# Reading a Mixed-Charge Surface: A Minibinder against a DUF6128 Domain

Our target is a DUF6128 domain-containing protein from Eubacteriales, and the binder is a minibinder of 83 residues, so any residue numbered above 83 belongs to the target. The site poses a mixed problem. Greasy and aromatic side chains sit close to a strand where two arginines are followed directly by a glutamate. A binder has to cover the first group and match the charges of the second. Structures and outcomes alike are computed here, not measured, so experiments may tell a different story.

The target sequence: MNTSNGSENVEQFIRYLYEYESDRPIRNVGFVKVETADDCTTIHIHGKGLRLGEETALKLYLFYPEEQVPVCVYQGEVTNVNPTINYRLVYTSEDTGVPEHYEAIAGILLMSESGRRYAAVWSDALLRISELRIWQEEPIPVTITEEILQKVVQDQEETVEPEQTAGQEEKQDVEVPLTEEEIDRYIEPTKPQIRKIQRQEIAMLPRCEWRVANNSFLLHGYYNYHYLILLEEENQMWLGVPGIYHRREAKAAEVFGFTRFVQAEQDESEENEMFGYWCRKVRHMRSK

The starting design, our first baseline: MKKDIKEIMEKLKEELSKEEVKSIKLLEDGNMLYVFVLYNPEEISKNELRKRLYEILDDYFDERMIFFFPFTEEELINQFLKR

A model of the two together, with the target as the first chain:
Amino acid sequence: MNTSNGSENVEQFIRYLYEYESDRPIRNVGFVKVETADDCTTIHIHGKGLRLGEETALKLYLFYPEEQVPVCVYQGEVTNVNPTINYRLVYTSEDTGVPEHYEAIAGILLMSESGRRYAAVWSDALLRISELRIWQEEPIPVTITEEILQKVVQDQEETVEPEQTAGQEEKQDVEVPLTEEEIDRYIEPTKPQIRKIQRQEIAMLPRCEWRVANNSFLLHGYYNYHYLILLEEENQMWLGVPGIYHRREAKAAEVFGFTRFVQAEQDESEENEMFGYWCRKVRHMRSK
Amino acid sequence: MKKDIKEIMEKLKEELSKEEVKSIKLLEDGNMLYVFVLYNPEEISKNELRKRLYEILDDYFDERMIFFFPFTEEELINQFLKR
Repeated sequence: MNTSNGSENVEQFIRYLYEYESDRPIRNVGFVKVETADDCTTIHIHGKGLRLGEETALKLYLFYPEEQVPVCVYQGEVTNVNPTINYRLVYTSEDTGVPEHYEAIAGILLMSESGRRYAAVWSDALLRISELRIWQEEPIPVTITEEILQKVVQDQEETVEPEQTAGQEEKQDVEVPLTEEEIDRYIEPTKPQIRKIQRQEIAMLPRCEWRVANNSFLLHGYYNYHYLILLEEENQMWLGVPGIYHRREAKAAEVFGFTRFVQAEQDESEENEMFGYWCRKVRHMRSK
Repeated sequence: MKKDIKEIMEKLKEELSKEEVKSIKLLEDGNMLYVFVLYNPEEISKNELRKRLYEILDDYFDERMIFFFPFTEEELINQFLKR
């Protein structure tokens, strides 16, 4: 049965567009017409006298309320807004951040670079416009990882992280001169010494080892755990990447040259989680 | 999105609870698959999560190289502030 004017069921309404100061609408600057169809919503925005001075653009957002705070989802920049705005926004559930929020959209917000705010609100809730929050897709390290990996491969120099390089120098090592007995005692009961380092400290190794800083397995472990280790064991230096012992991780470690797993000395261990370090031999600058 | 990538995402969402994992993102780069997981450290530890990710995706490791990037909101904020 055709119950409407021959098109799909379209609901429509008009709301005033106000300039906001803090949480208060202070001036009517226009209106919006909202037309909701089955699978999209169209908003016609009309305004004048926005008092934008020399500004020529506004950022446009949809918002939904969370505990009376607008959560704003960016829709684009509107130009040609001075002296009047006349703009048509069409959105679907894909444009609301999370599709489930499509039905919860309660208005639009326009914001200038100088911080002027204009909104049309079509819910009965009182909204704290001053506390608005910008919706952001949950950040993923994907872009960061790609940028970091590409930069590391291209930039071989130090990318300095001073705050993070203080690890081994930060130890309150007693640099007091030792007696011969104290020196012997330190030497005789030697156990493998594990020393946490940051990735840029690979530069303290011989130049032939510097390429390992760009090793994919090392990079992934470093970004997972935020440090590496140097392990010295009887004249042999090892570079270690934190990880867990698992057959799939072991296969990857072997492919990338980290063939030895050293279990961390904490109170292991038992469970399926065996934390430790995937190690490979490296040279150091000393005698050998 | 390729069928195996869609299967992997569905399996991850099925096996990981919303209390433990807030978000999952997949990036395919040739034969590499990067699995980014925003998790709640009060519900699951990083090492325990990594172990479960290996177990959940075990059937897929023979066909491609898979790397996990578990992270917390605190780690993400610290990355942002330090860059």

## Strands 2 and 3, facing His220

We begin on the binder's strand 2 with Tyr34Gln. In the baseline, Tyr34 lies against the target's His220. Owing to Tyr34Gln, the complex is predicted to hold about as well as before, and the baseline stays as it is. The binder shifts in its modelled pose, and Gln34 only grazes the target's Ile144, Thr145 and Ile148. Losing the aromatic contact may be offset by the new placement, but the contacts don't settle it.

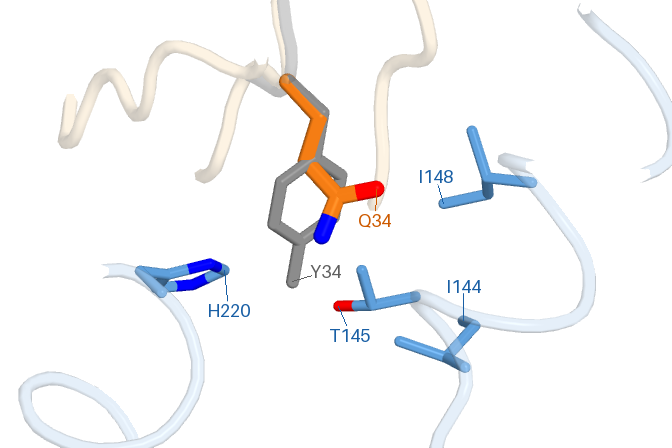
Close-up of Tyr34Gln, with the old side chain in gray, the new one in orange and the target's Ile144, Thr145, Ile148 and His220 in blue. Only one of the repeated predictions is pictured each time, with dashes for its possible hydrogen bonds; the text goes by what most predictions agree on, which may be fewer bonds.

Next comes Phe69Asn, on strand 3. Phe69 also packs against the target's His220. It would seem that Phe69Asn leaves predicted affinity for the target lower, so Phe69 stays. The model finds no reliable placement for this variant, and we can't read new contacts from it. A likely reason is that asparagine, small and polar, can't replace the aromatic surface beside His220.

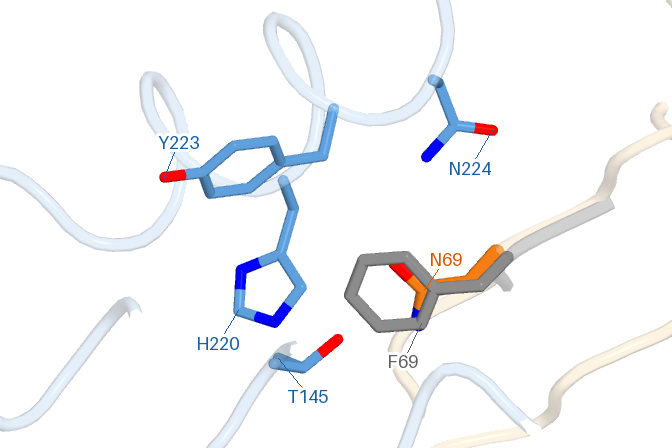
Close-up of Phe69Asn with the target's Thr145, His220, Tyr223 and Asn224.

## Helix 2, along Tyr225 and the charged strand

Now to helix 2, and Asn47Lys. Asn47 hydrogen-bonds to the target's Tyr225 and also touches Ile244 and Glu273. The binder with Asn47Lys is predicted to bind the target less avidly than the baseline, which therefore keeps its asparagine. No dependable pose emerges. Lysine is longer and carries a charge, which probably sits poorly beside Tyr225 and Ile244.

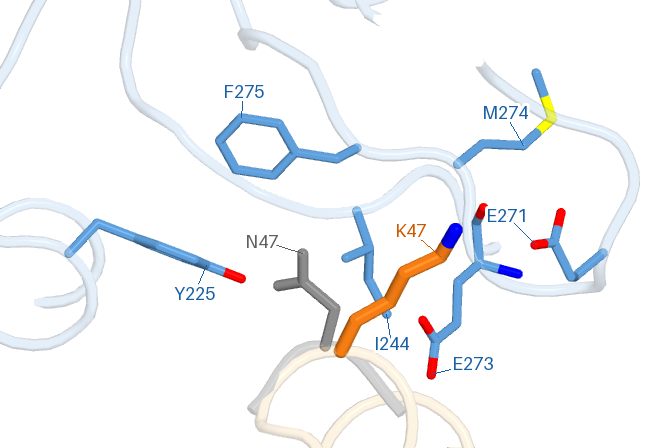
Close-up of Asn47Lys with the target's Tyr225, Ile244, Glu271, Glu273, Met274 and Phe275.

Further along the same helix, the change is Asp58Gln. Asp58 forms salt bridges with the target's Arg247 and Arg248, and its backbone hydrogen-bonds to Arg248. All told, the Asp58Gln variant is predicted to bind the target more weakly, and the aspartate remains. The modelled placement is again uncertain. Glutamine is polar but neutral, so it can't form a salt bridge with either arginine, and that loss is the likeliest cause.

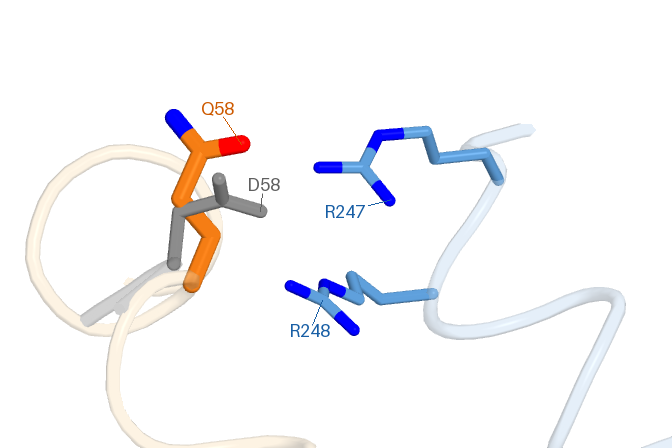
Close-up of Asp58Gln with the target's Arg247 and Arg248.

One turn back sits Tyr54, and the change is Tyr54His. The tyrosine packs across the target's Ile244, His246, Arg248 and Glu249, and hydrogen-bonds to Glu249. In the Tyr54His variant, recognition of the target is predicted to be poorer than in the baseline, so Tyr54 stays. There is no trustworthy pose to inspect. Histidine has a smaller ring and no hydroxyl, and probably can't serve all four neighbours as tyrosine does.

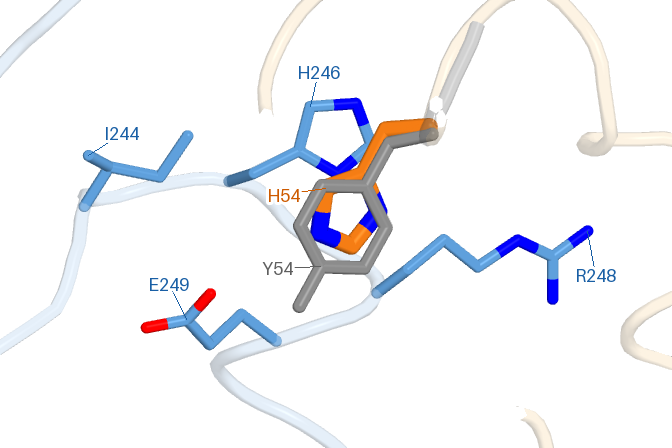
Close-up of Tyr54His with the target's Ile244, His246, Arg248 and Glu249.

Tyr54Phe asks a finer question at the same position. It keeps the six-membered ring and removes only the hydroxyl from the residue that touches Ile244, His246, Arg248 and Glu249. Owing to Tyr54Phe, the complex is predicted to weaken, and tyrosine is kept. The model can't place this variant with confidence either. Since phenylalanine can't make the hydrogen bond to Glu249, the hydroxyl itself seems to matter here.

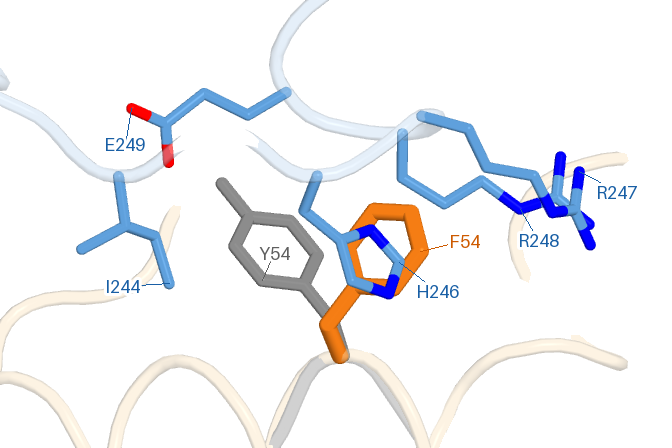
Close-up of Tyr54Phe with the target's Ile244, His246, Arg247, Arg248 and Glu249.

## Strand 2 and the end of helix 3

Back on strand 2, we try Phe36Gln. Phe36 rests on the target's Thr145. It would seem that Phe36Gln leaves predicted affinity for the target far higher, and the baseline now carries Gln36. The binder shifts, and Gln36 packs on Val152. Meanwhile Asn47 and the backbone of Glu48 both lose their contacts with the target's Glu273. A polar side chain may simply suit this spot better than a greasy ring, though the listed contacts don't account for so large a gain.

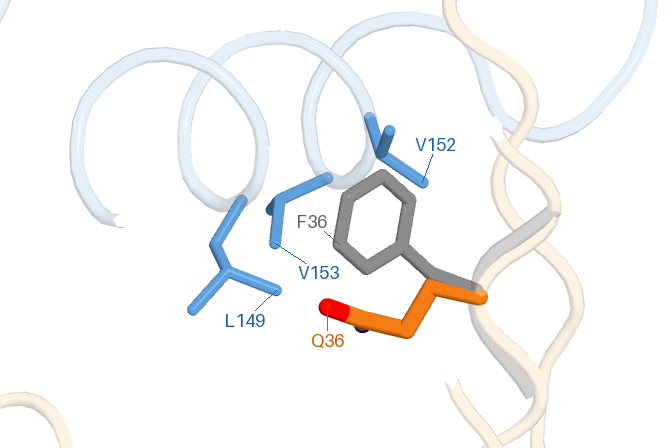
Close-up of Phe36Gln with the target's Leu149, Val152 and Val153.

Near the end of helix 3 comes Lys82Asn. Lys82 has no steady contact with the target. The binder with Lys82Asn is predicted to bind about as avidly as the baseline, which keeps its lysine. Asn82 makes no steady contact either. A residue that stands clear of the target before and after the change probably has little to say about binding.

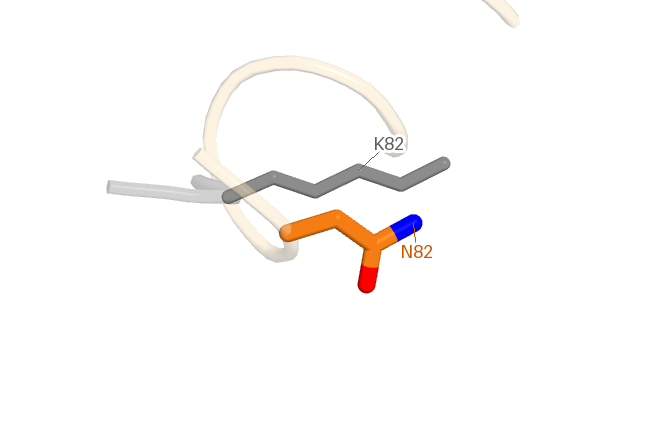
Close-up of Lys82Asn, where no target residue is close enough to be drawn.

## Helix 2, at its two ends

At the start of helix 2 the change is Lys46Tyr. The side chain of Lys46 hydrogen-bonds to the backbone of the target's Asn224 and lies along Asn224 and Tyr225. All told, the Lys46Tyr variant is predicted to bind the target far more weakly, so lysine stays. The variant has no reliable modelled pose. Tyrosine brings a bulky ring in place of a flexible, charged chain, and it probably can't fill the same role.

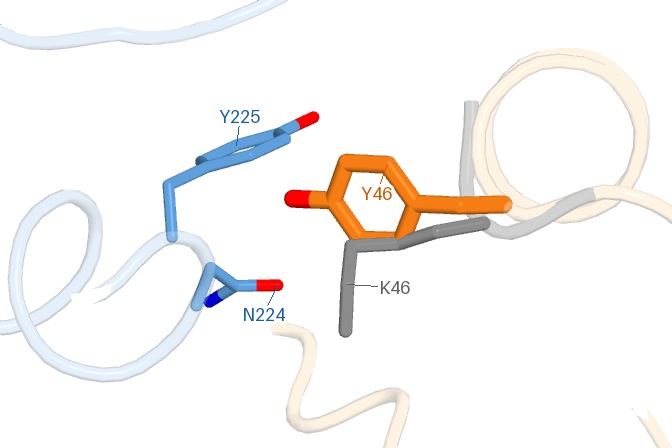
Close-up of Lys46Tyr with the target's Asn224 and Tyr225.

Towards the other end, Asp58Lys reverses a charge. Asp58 still holds its salt bridges to the target's Arg247 and Arg248, along with the backbone hydrogen bond to Arg248. In the Asp58Lys variant, recognition of the target is predicted to be far poorer than in the baseline, and aspartate is retained. No pose can be trusted. A positive side chain facing two arginines should repel them, which fits with the neutral glutamine also falling short here.

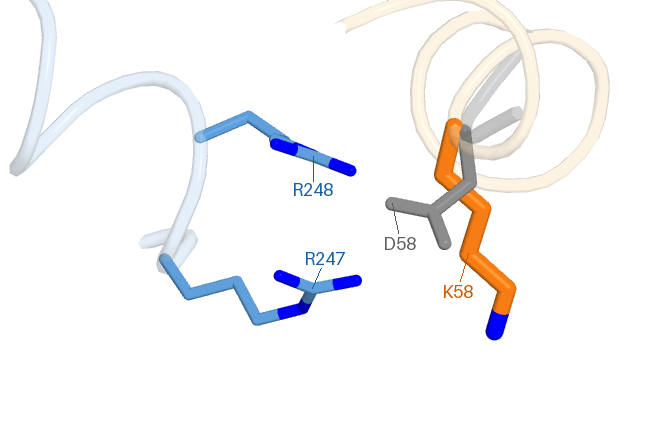
Close-up of Asp58Lys with the target's Arg247 and Arg248.

## Strand 2 and helix 2

Position 36 now holds glutamine, packed on the target's Val152, and the change is Gln36Leu. Leucine is close to glutamine in size but greasy. Owing to Gln36Leu, the complex is predicted to weaken greatly, so Gln36 stays. The pose shifts, Leu36 moves onto Thr145, where the original phenylalanine sat, and Leu27 and Tyr34 both lose their contact with Ile148. Polarity, more than size, seems to be what this position rewards.

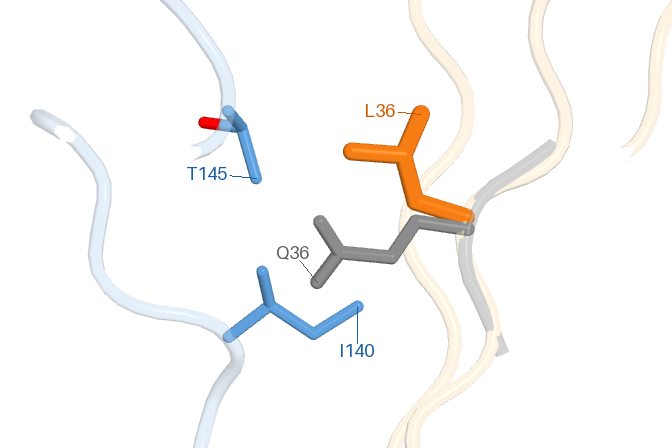
Close-up of Gln36Leu with the target's Ile140 and Thr145.

Glu55Asp, in the middle of helix 2, keeps the acid and shortens its arm. Glu55 has no steady contact with the target. It would seem that Glu55Asp leaves predicted affinity for the target higher, and Asp55 joins Gln36 in the baseline. Asp55 hydrogen-bonds to the target's His246, while a shift in the pose brings Phe71 onto Val152. The shorter acid may be better placed to meet the histidine, though the shift could also contribute.

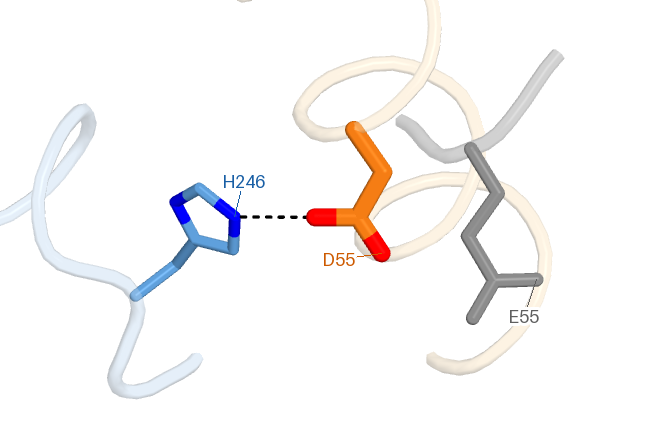
Close-up of Glu55Asp with the target's His246.

## Strand 3 and helix 3

That brings us to Phe71 on strand 3, packed on the target's Val152, and to Phe71Met. The binder with Phe71Met is predicted to bind the target less avidly than the baseline, which keeps phenylalanine. The pose shifts and Met71 has no steady contact. Methionine is greasy too, so the loss probably reflects the missing aromatic surface against Val152.

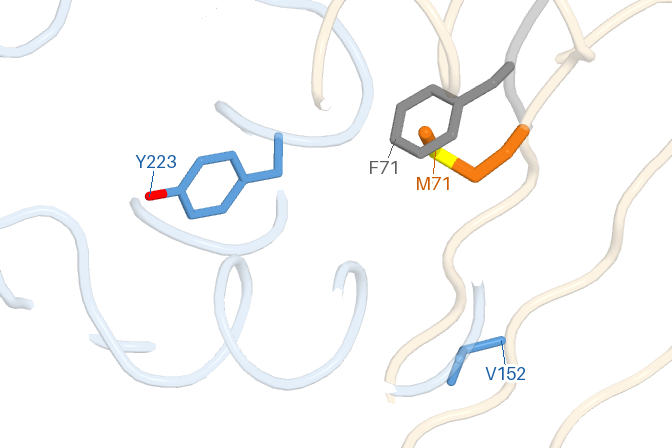
Close-up of Phe71Met with the target's Val152 and Tyr223.

On the same strand, Phe67Trp swaps one aromatic for a larger one. Phe67 packs on the target's His220 and Phe256. All told, the Phe67Trp variant is predicted to bind the target far more strongly, and Trp67 enters the baseline beside Gln36 and Asp55. The tryptophan keeps both contacts and adds Ile144, Ser216 and Phe217. As the pose shifts, Leu27 also reaches Lys151 and Asn47 reaches Phe275. The broader ring system likely covers more of this greasy patch.

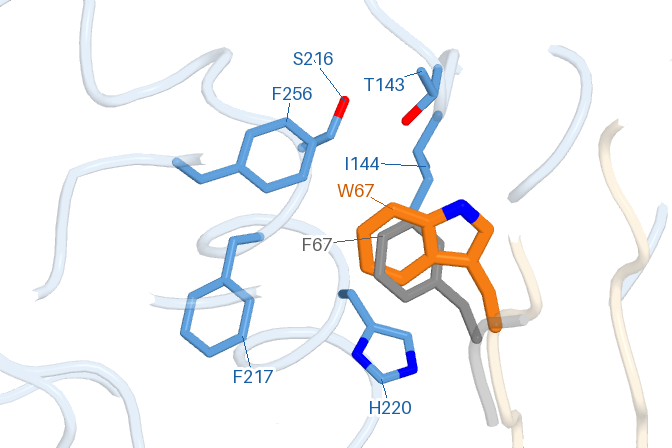
Close-up of Phe67Trp with the target's Thr143, Ile144, Ser216, Phe217, His220 and Phe256.

On helix 3, Leu76 packs on the target's Gln156, and the change is Leu76Phe. In the Leu76Phe variant, recognition of the target is predicted to be about equal to that of the baseline, so leucine stays. Phe76 touches Val153 as well as Gln156, and Gln36 gains a hydrogen bond to the backbone of Val152. Phe80 trades Glu157 for Val153. These extra contacts bring no predicted gain, and the contacts alone don't say why.

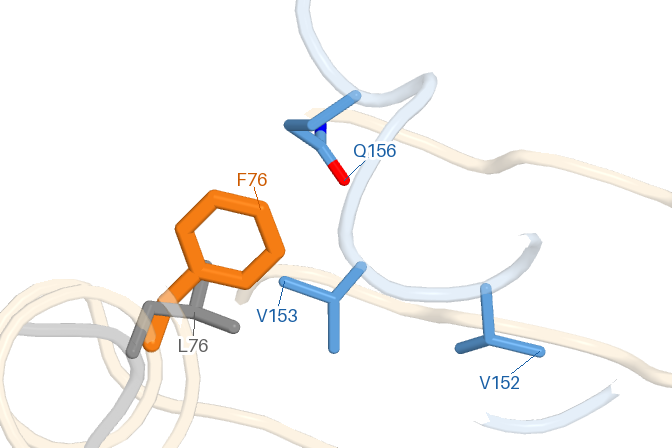
Close-up of Leu76Phe with the target's Val152, Val153 and Gln156.

Back on strand 3, Trp67Leu keeps position 67 greasy but takes away its aromatic ring. Trp67 spans the target's Ile144, Ser216, Phe217, His220 and Phe256. Owing to Trp67Leu, the complex is predicted to weaken greatly, and tryptophan is retained. Leu67 holds on to His220 alone. With the shifted pose, Met32 and Tyr34 lose Thr143 and Gln36 loses Gln156, while Phe71 gains Leu149 and Phe80 gains Val153. Leucine is probably too small to cover the patch.

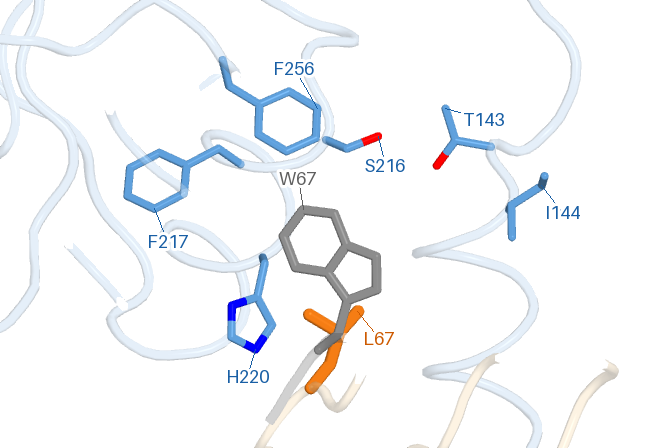
Close-up of Trp67Leu with the target's Thr143, Ile144, Ser216, Phe217, His220 and Phe256.

## The whole interface

The best design overall carries three changes from the start: Phe36Gln, Glu55Asp and Phe67Trp. It is predicted to bind far more strongly than the starting design, with a confidently modelled interface.

The final design: MKKDIKEIMEKLKEELSKEEVKSIKLLEDGNMLYVQVLYNPEEISKNELRKRLYDILDDYFDERMIWFFPFTEEELINQFLKR

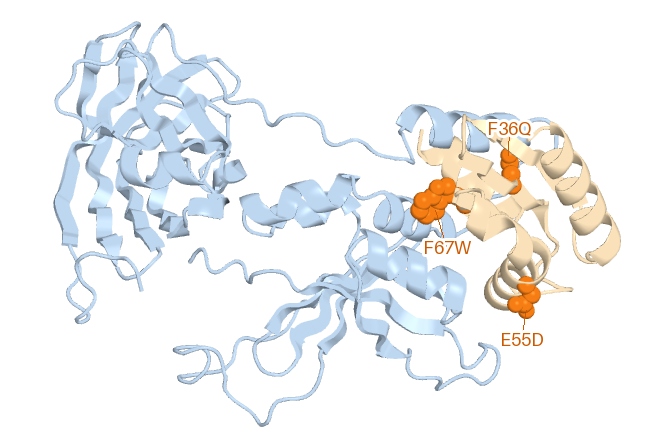
The whole final complex, with the target in pale blue, the binder in pale orange and the side chains that differ from the start as orange spheres.

## What this target wants from a binder

The predictions favor a broad aromatic at position 67, over the patch formed by the target's Ile144, Phe217, His220 and Phe256. Tryptophan does better there than phenylalanine, and leucine falls far behind tryptophan. Phenylalanines at 69 and 71 support the same strand, and the replacements tried there, asparagine and methionine, are both predicted to cost affinity.

On helix 2, they favor a negative charge at 58 to meet Arg247 and Arg248, and a tyrosine at 54 with both its ring and its hydroxyl. Lysine at 46 and asparagine at 47 suit the ground around Asn224 and Tyr225. An aspartate at 55 looks helpful near His246, though the pose shifts along with it.

Position 36 favors polar glutamine over phenylalanine or leucine, for reasons the contacts only partly show. Positions 34, 76 and 82 tolerate the one change tried at each, at least in the baseline of the moment. What to avoid, then, is a neutral or positive side chain facing the two arginines, a small or non-aromatic one over the greasy patch, and a greasy one at position 36.